# A nanobody against an EthD domain-containing protein

We start with a 116-residue nanobody lying across a helix and a neighbouring strand of its target, an EthD domain-containing protein from Actinomycetota. Every structure and binding effect here is computed, not measured.

The target: MVRAIVLYEQEPDAARYEQHVELCRKVPGGTFRHGKIFGAPMGEPPYRHYAEWEWPDMDAFKAAARSEEFMATGKDAMEMGGKLSVMFADVA

The starting nanobody: QLQLVESGGGLVQAGGSMRLSCAASGTSDVSPNGWHRQAPGKQRELVAKIDDDGTKYDDSVKGRFTISRDNTKNTVYLQMNSLKVEDTAVYYCAAFTIGEYWGFYWGQGTQVTVSS

Here is the predicted structure of the unmutated complex.
Amino acid sequence: MVRAIVLYEQEPDAARYEQHVELCRKVPGGTFRHGKIFGAPMGEPPYRHYAEWEWPDMDAFKAAARSEEFMATGKDAMEMGGKLSVMFADVA
Amino acid sequence: QLQLVESGGGLVQAGGSMRLSCAASGTSDVSPNGWHRQAPGKQRELVAKIDDDGTKYDDSVKGRFTISRDNTKNTVYLQMNSLKVEDTAVYYCAAFTIGEYWGFYWGQGTQVTVSS
């Protein structure tokens, strides 16, 4: 199982983010999920919003990573702005 | 291994001009393609981008700022003219790349301060 994990340090503008989500849902071969980070055990959470894609294997991820749809999400994230971090995980 | 290094920031009087540069270094063929800024107490925002679809500017800088790229130096520039106090911010170079190394990459930023 492969995940792309996106963490936002600031809550994105709701209307603008909704447009971004529509692009994210078009990425092939995987499932897109997102939501607000609502808290941490102590103090303020360092991230305010969470997003992920999940693919069944590395081949599905690599195919998606080359797609125009995944490119479009990256280009749109650059336009939207904000402080975001992207990570890829191999999940058992 | 990829580093984005901004240069050219500093202090400038209102109405003045300044040119920022951002060079990519390392073994990767990743080219910088955008500038963002963050003013004190504000969210980081897009200033300008340049990619295969062309250029895009934030409305607050249109007609004053110009993004350009030198492919021979793997460098992106931001020419800032008619600077205003409101342009005071840390300016960050950005790169988005696809293929083997999909990702967002940020420089460490360069301070631009516009005095009245």

We number each chain sequentially, without an antibody scheme. The nanobody's CDR3 lays Phe96, Ile98, Trp102 and Phe104 on a hydrophobic surface that includes target Phe70, Met71, Met78 and Phe88. CDR2 supplies salt bridges, from Asp53 to target Lys75 and from Lys49 and Lys56 to target Glu79. This is our first working design.

## A95Y

We begin with A95Y, and predicted affinity holds about level. Binder Ala95 only grazes target Met78, and the larger tyrosine finds no lasting partner. Elsewhere, binder Gln38 gains a hydrogen bond to target Gln10, while binder Gln43 moves from that residue to target Pro12. We keep alanine.

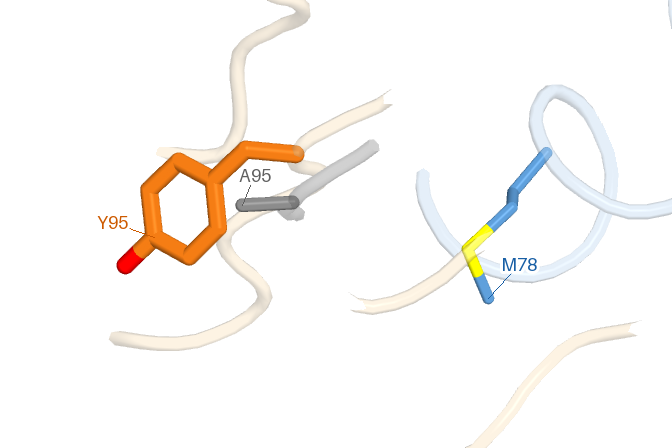
A95Y beside target Met78, with the old side chain gray, the new one orange and the target blue. Throughout, dashed lines are the polar contacts of just the one model drawn; the text follows the consensus of the predictions, so the two can differ.

## S31Y+N33R

Relative to the working design, S31Y+N33R makes the predicted interaction far stronger. The new CDR1 side chains touch little: Tyr31 brushes target Met71, which serine did not hold, and Arg33 meets target Met78 more lightly than asparagine did. But binder Pro32 now rests on target Lys75 and Met78, and binder Phe96 reaches target Phe70, so the benefit may lie in how neighbours are seated. We carry both mutations forward.

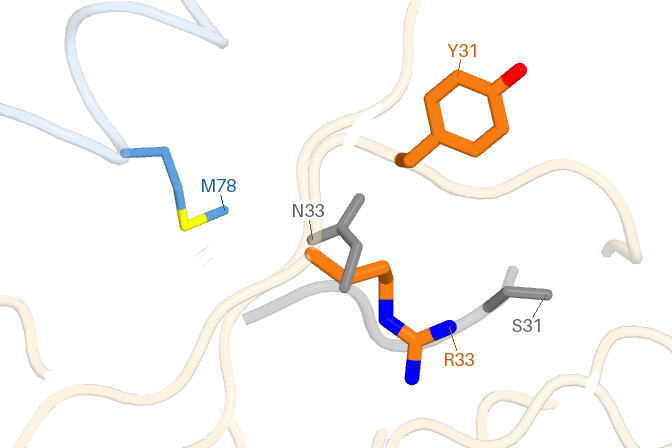
S31Y+N33R with target Met78.

## Y31V

The Y31V mutation severely compromises predicted affinity. Valine loses the light touch on target Met71, and the contacts just gained by binder Pro32 and Phe96 disappear. The large ring may support that arrangement in a way neither valine nor serine can. Tyr31 stays.

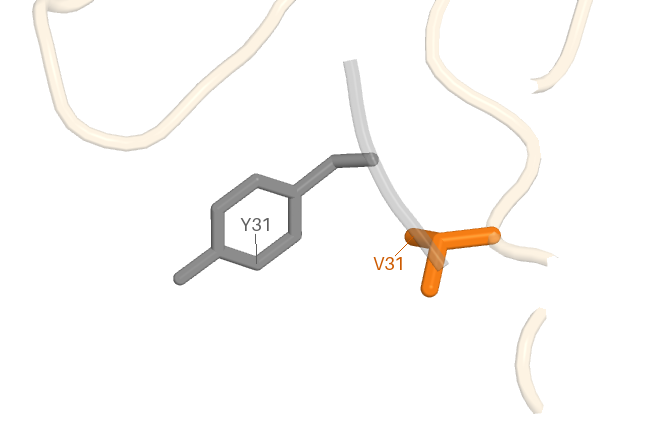
Y31V, with the old binder laid onto the new pose.

## A94E+F96Y

In the model, A94E+F96Y appears to impair binding greatly. Binder Ala94 sat against target Met78, and binder Phe96 against target Phe70, Met71 and Gly74. The mutant cannot be placed reliably. Burying a carboxylate or a hydroxyl on this nonpolar surface is probably costly, though we cannot separate the two.

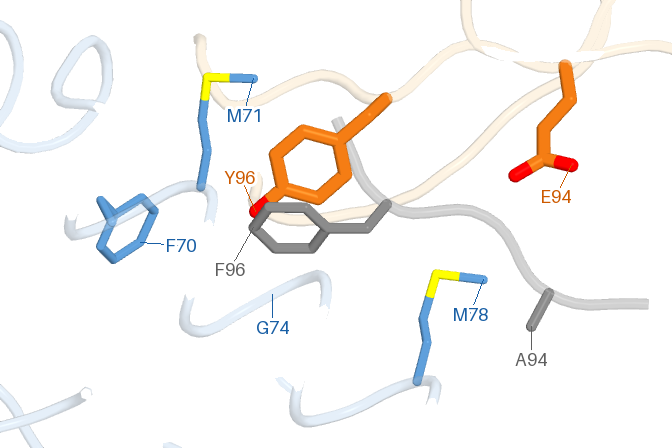
A94E+F96Y with target Phe70, Met71, Gly74 and Met78.

## D53G+K56S

Mutant D53G+K56S shows a large loss in computed affinity. It removes two salt bridges, binder Asp53 to target Lys75 and binder Lys56 to target Glu79, and no dependable complex emerges. Glycine and serine are short and uncharged, so lost charge pairing is a likely cause.

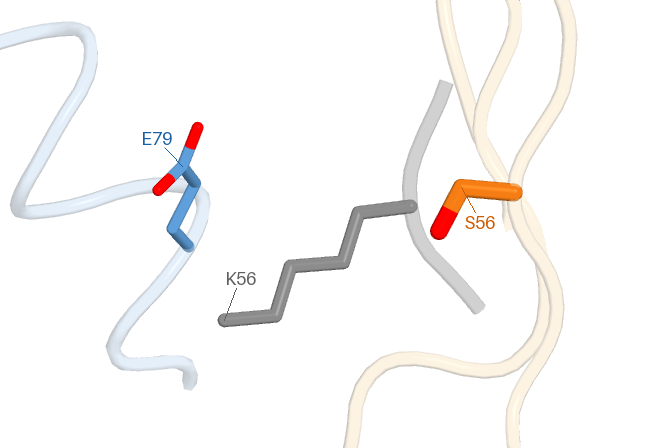
K56S with target Glu79.

## G34E

In silico, G34E should lower affinity sharply. Binder Gly34 lies just within reach of target Met78, and with glutamate the nanobody's position becomes uncertain. A charged side chain may crowd that methionine or be repelled by nearby target Glu79.

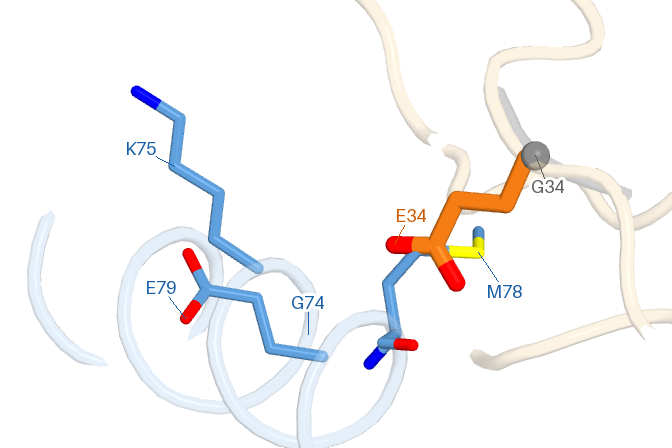
G34E laid onto the earlier pose, with target Gly74, Lys75, Met78 and Glu79.

## R33I+F96M

Next comes R33I+F96M, and predicted affinity worsens. Binder Ile33 skims target Met78 much as arginine did. Binder Met96 keeps target Met71 and Gly74 but loses target Phe70. That suggests aromatic packing matters, although removing the arginine may also contribute.

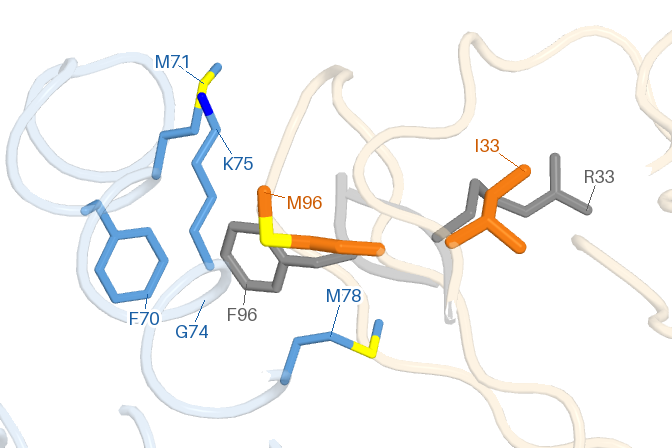
R33I+F96M with target Phe70, Met71, Gly74, Lys75 and Met78.

## D51F+D53E

Compared with the working design, D51F+D53E makes the modelled interaction far weaker. Both binder aspartates faced target Lys75, Asp51 lightly and Asp53 through a salt bridge. The mutant has no trustworthy placement. Glutamate keeps the charge, so the trouble could be its extra length, or the bulky, neutral ring at position 51.

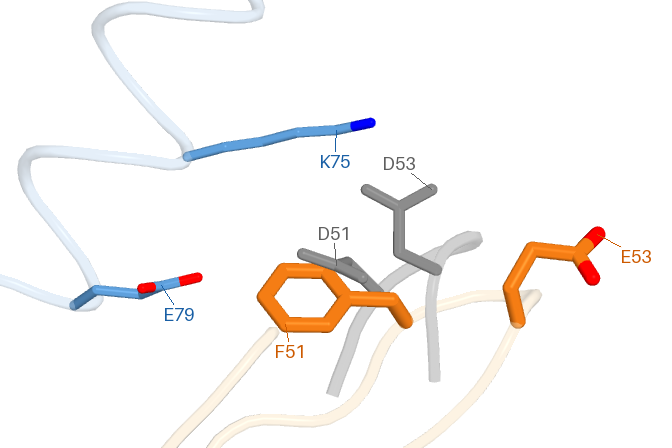
D51F+D53E laid onto the earlier pose, with target Lys75 and Glu79.

## A94Y+G99E

The A94Y+G99E pair cuts deeply into predicted affinity. Binder Tyr94 still lies against target Met78, while binder Glu99 gives up glycine's faint contact with target Ala65 and Arg66. The nanobody shifts: some new contacts form, but its Pro32 and Lys49 both come off target Met78. Added bulk at either site may force that move.

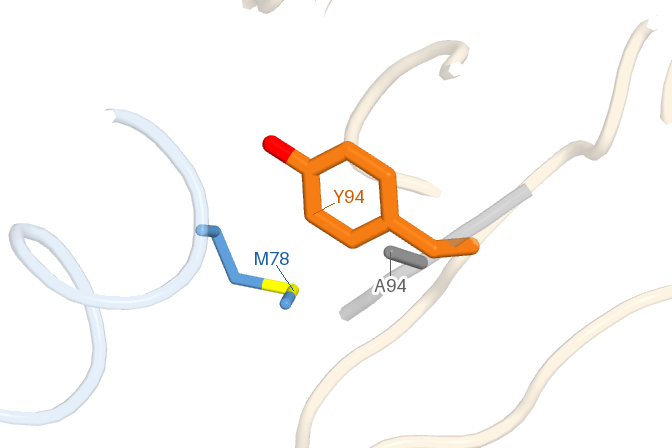
A94Y with target Met78.

## R33N

R33N appears to weaken computed binding greatly. This reversion leaves S31Y on its own, so the tyrosine alone does not account for the earlier gain. Arginine and asparagine both merely graze target Met78, and that contact cannot explain the difference. As with Y31V, though, binder Pro32 leaves target Lys75 and Met78, and binder Phe96 leaves target Phe70. The two CDR1 mutations seem to work together, and the working design remains S31Y+N33R.

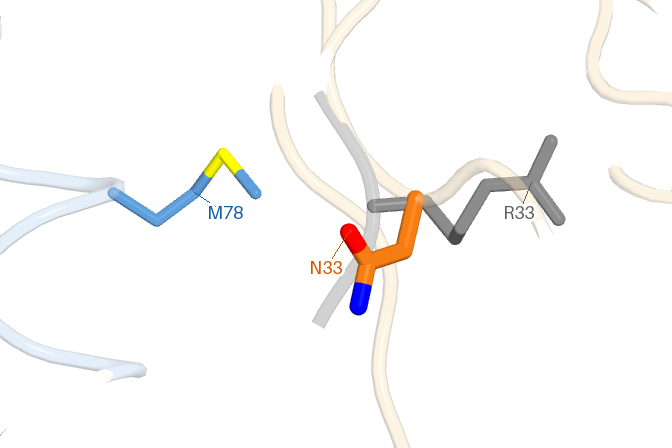
R33N with target Met78.

## I98G+W102I

Mutant I98G+W102I gives a gain in predicted affinity. Binder Ile98 pressed against target Arg66, Phe70 and Met71, whereas glycine only skims that area. At binder position 102, isoleucine keeps target Ala65, Phe70 and Phe88 and trades target Val86 for Phe61. Smaller residues may let CDR3 settle better among these aromatic rings, but we cannot credit either mutation alone. Both join the working design.

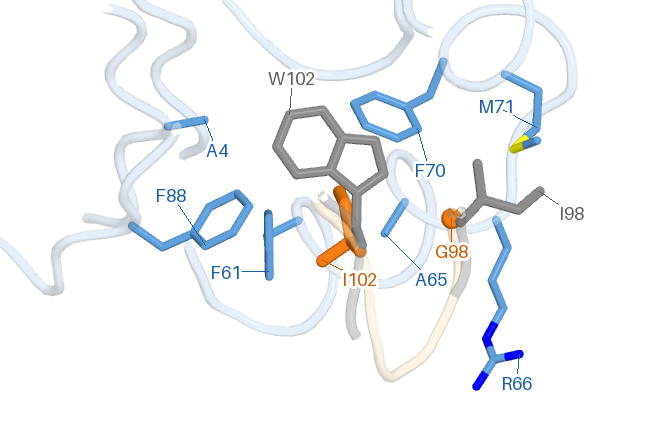
I98G+W102I with target Phe61, Ala65, Arg66, Phe70, Met71 and Phe88.

## G34I+A95G

By calculation, G34I+A95G should reduce affinity steeply. Both original binder residues lay at the edge of target Met78, and the mutant finds no convincing fit. Isoleucine may be too large at position 34, as glutamate may have been, while glycine could loosen the base of CDR3.

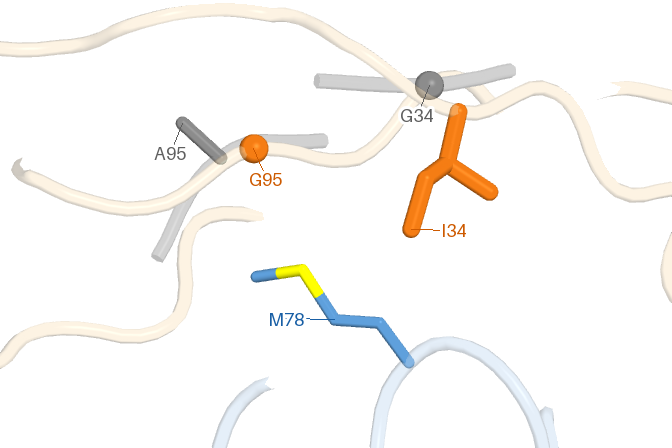
G34I+A95G with target Met78.

## D53W+T97A

We turn to D53W+T97A, where expected affinity falls a long way. Tryptophan cannot replace the salt bridge from binder Asp53 to target Lys75, while binder Thr97 had only brushed target Phe70 and Met71. The lost charge is a natural suspect, but with paired mutations and no reliable complex, that remains an inference.

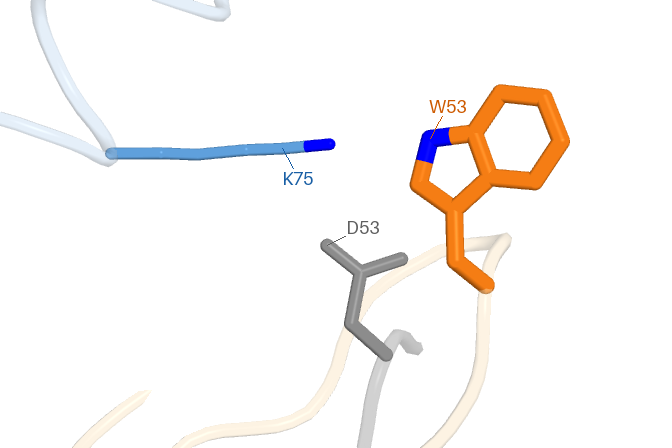
D53W with target Lys75.

## G34Y+K49I

Against the working design, G34Y+K49I leaves the predicted interaction much weaker. Binder Tyr34 makes fuller contact with target Met78 than glycine did, and binder Ile49 still touches target Glu79, without lysine's salt bridge. Binder Asp52 and Asp53 also lose their bridges to target Lys75, and binder Trp106 its hydrogen bond to the backbone of target Leu84. Extra packing apparently cannot repay those polar losses.

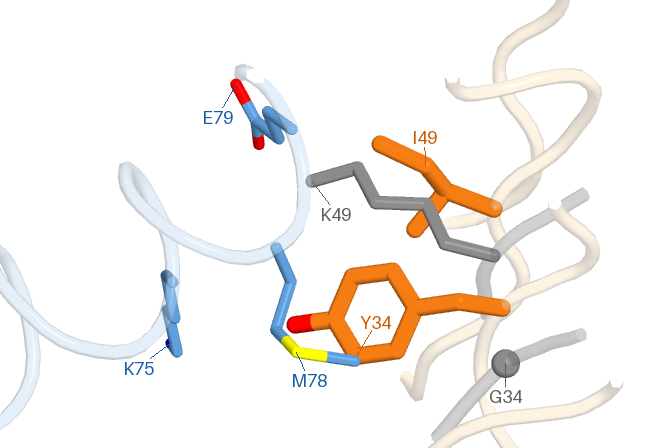
G34Y+K49I with target Lys75, Met78 and Glu79.

## D53S+G103Y

The D53S+G103Y combination badly compromises modelled affinity. Serine removes the charge that binder Asp53 offered target Lys75, and tyrosine adds a ring where binder Gly103 just reached target Phe88. Either could explain why the mutant lacks a well-defined position. We keep neither.

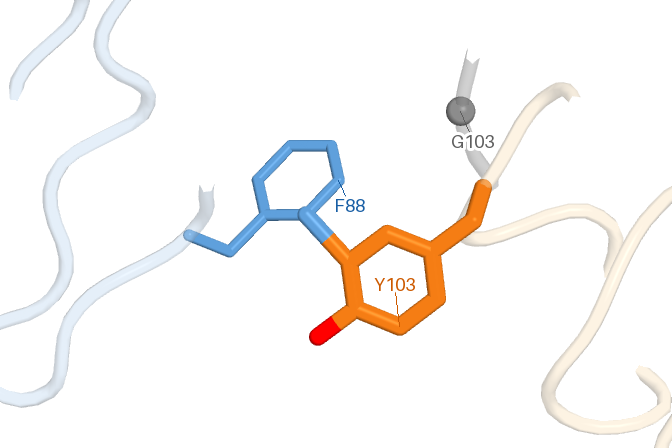
G103Y with target Phe88.

## T97S

T97S appears to improve predicted binding. Binder Thr97 lightly touched target Phe70 and Met71, and serine makes no persistent contact, so the contacts do not explain the gain. Perhaps dropping a methyl group eases the loop's conformation. We keep it.

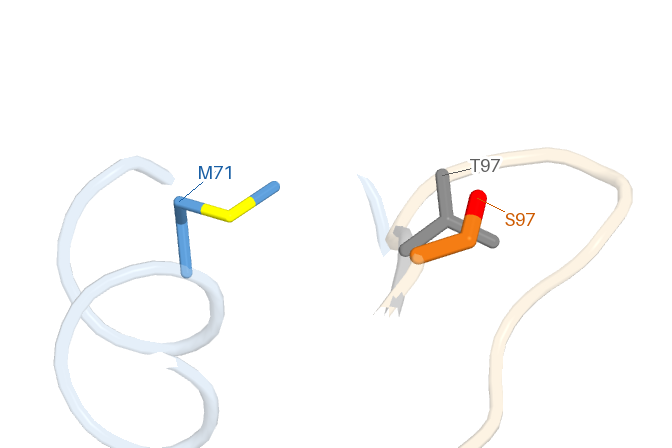
T97S with target Met71.

## S31Y+N33R+T97S+I98G+W102I

These five mutations give the best design overall, predicted to bind far better than the start, with a confidently modelled interface.

Its sequence: QLQLVESGGGLVQAGGSMRLSCAASGTSDVYPRGWHRQAPGKQRELVAKIDDDGTKYDDSVKGRFTISRDNTKNTVYLQMNSLKVEDTAVYYCAAFSGGEYIGFYWGQGTQVTVSS

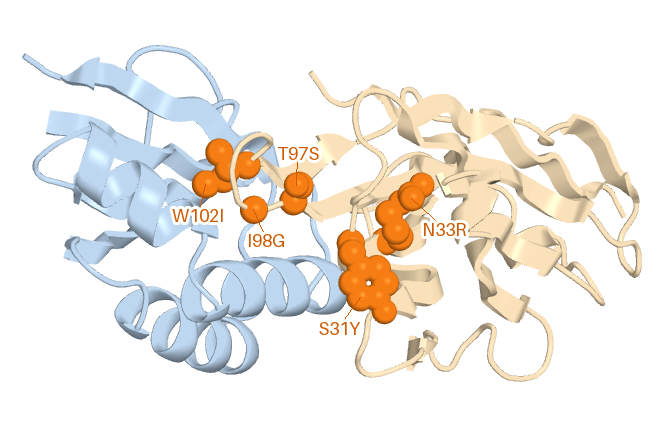
The whole final complex, with the target pale blue, the binder pale orange and the mutated side chains as orange spheres.

So what does this target want? The predictions favor hydrophobic CDR3 side chains of the right size: Phe96 on target Phe70 and Met71, Ile102 among target Phe61, Phe70 and Phe88, and Phe104 on target Met78 and Leu84. Alongside them, they favor the binder's small Ser97 and Gly98, the latter tested only with Ile102. In CDR1, they favor Tyr31 together with Arg33, which seem to help seat Pro32 on the target helix.

They also favor matched charges in CDR2, with Asp52 and Asp53 facing target Lys75, and Lys49 and Lys56 facing target Glu79. The framework's His36, Arg44 and Trp106, never varied here, add hydrogen bonds to the target backbone.

Finally, the predictions argue against giving up those salt bridges, putting polar groups on the hydrophobic patch, or enlarging binder Gly34 and Ala94 beside target Met78, though much of that evidence comes from paired mutations.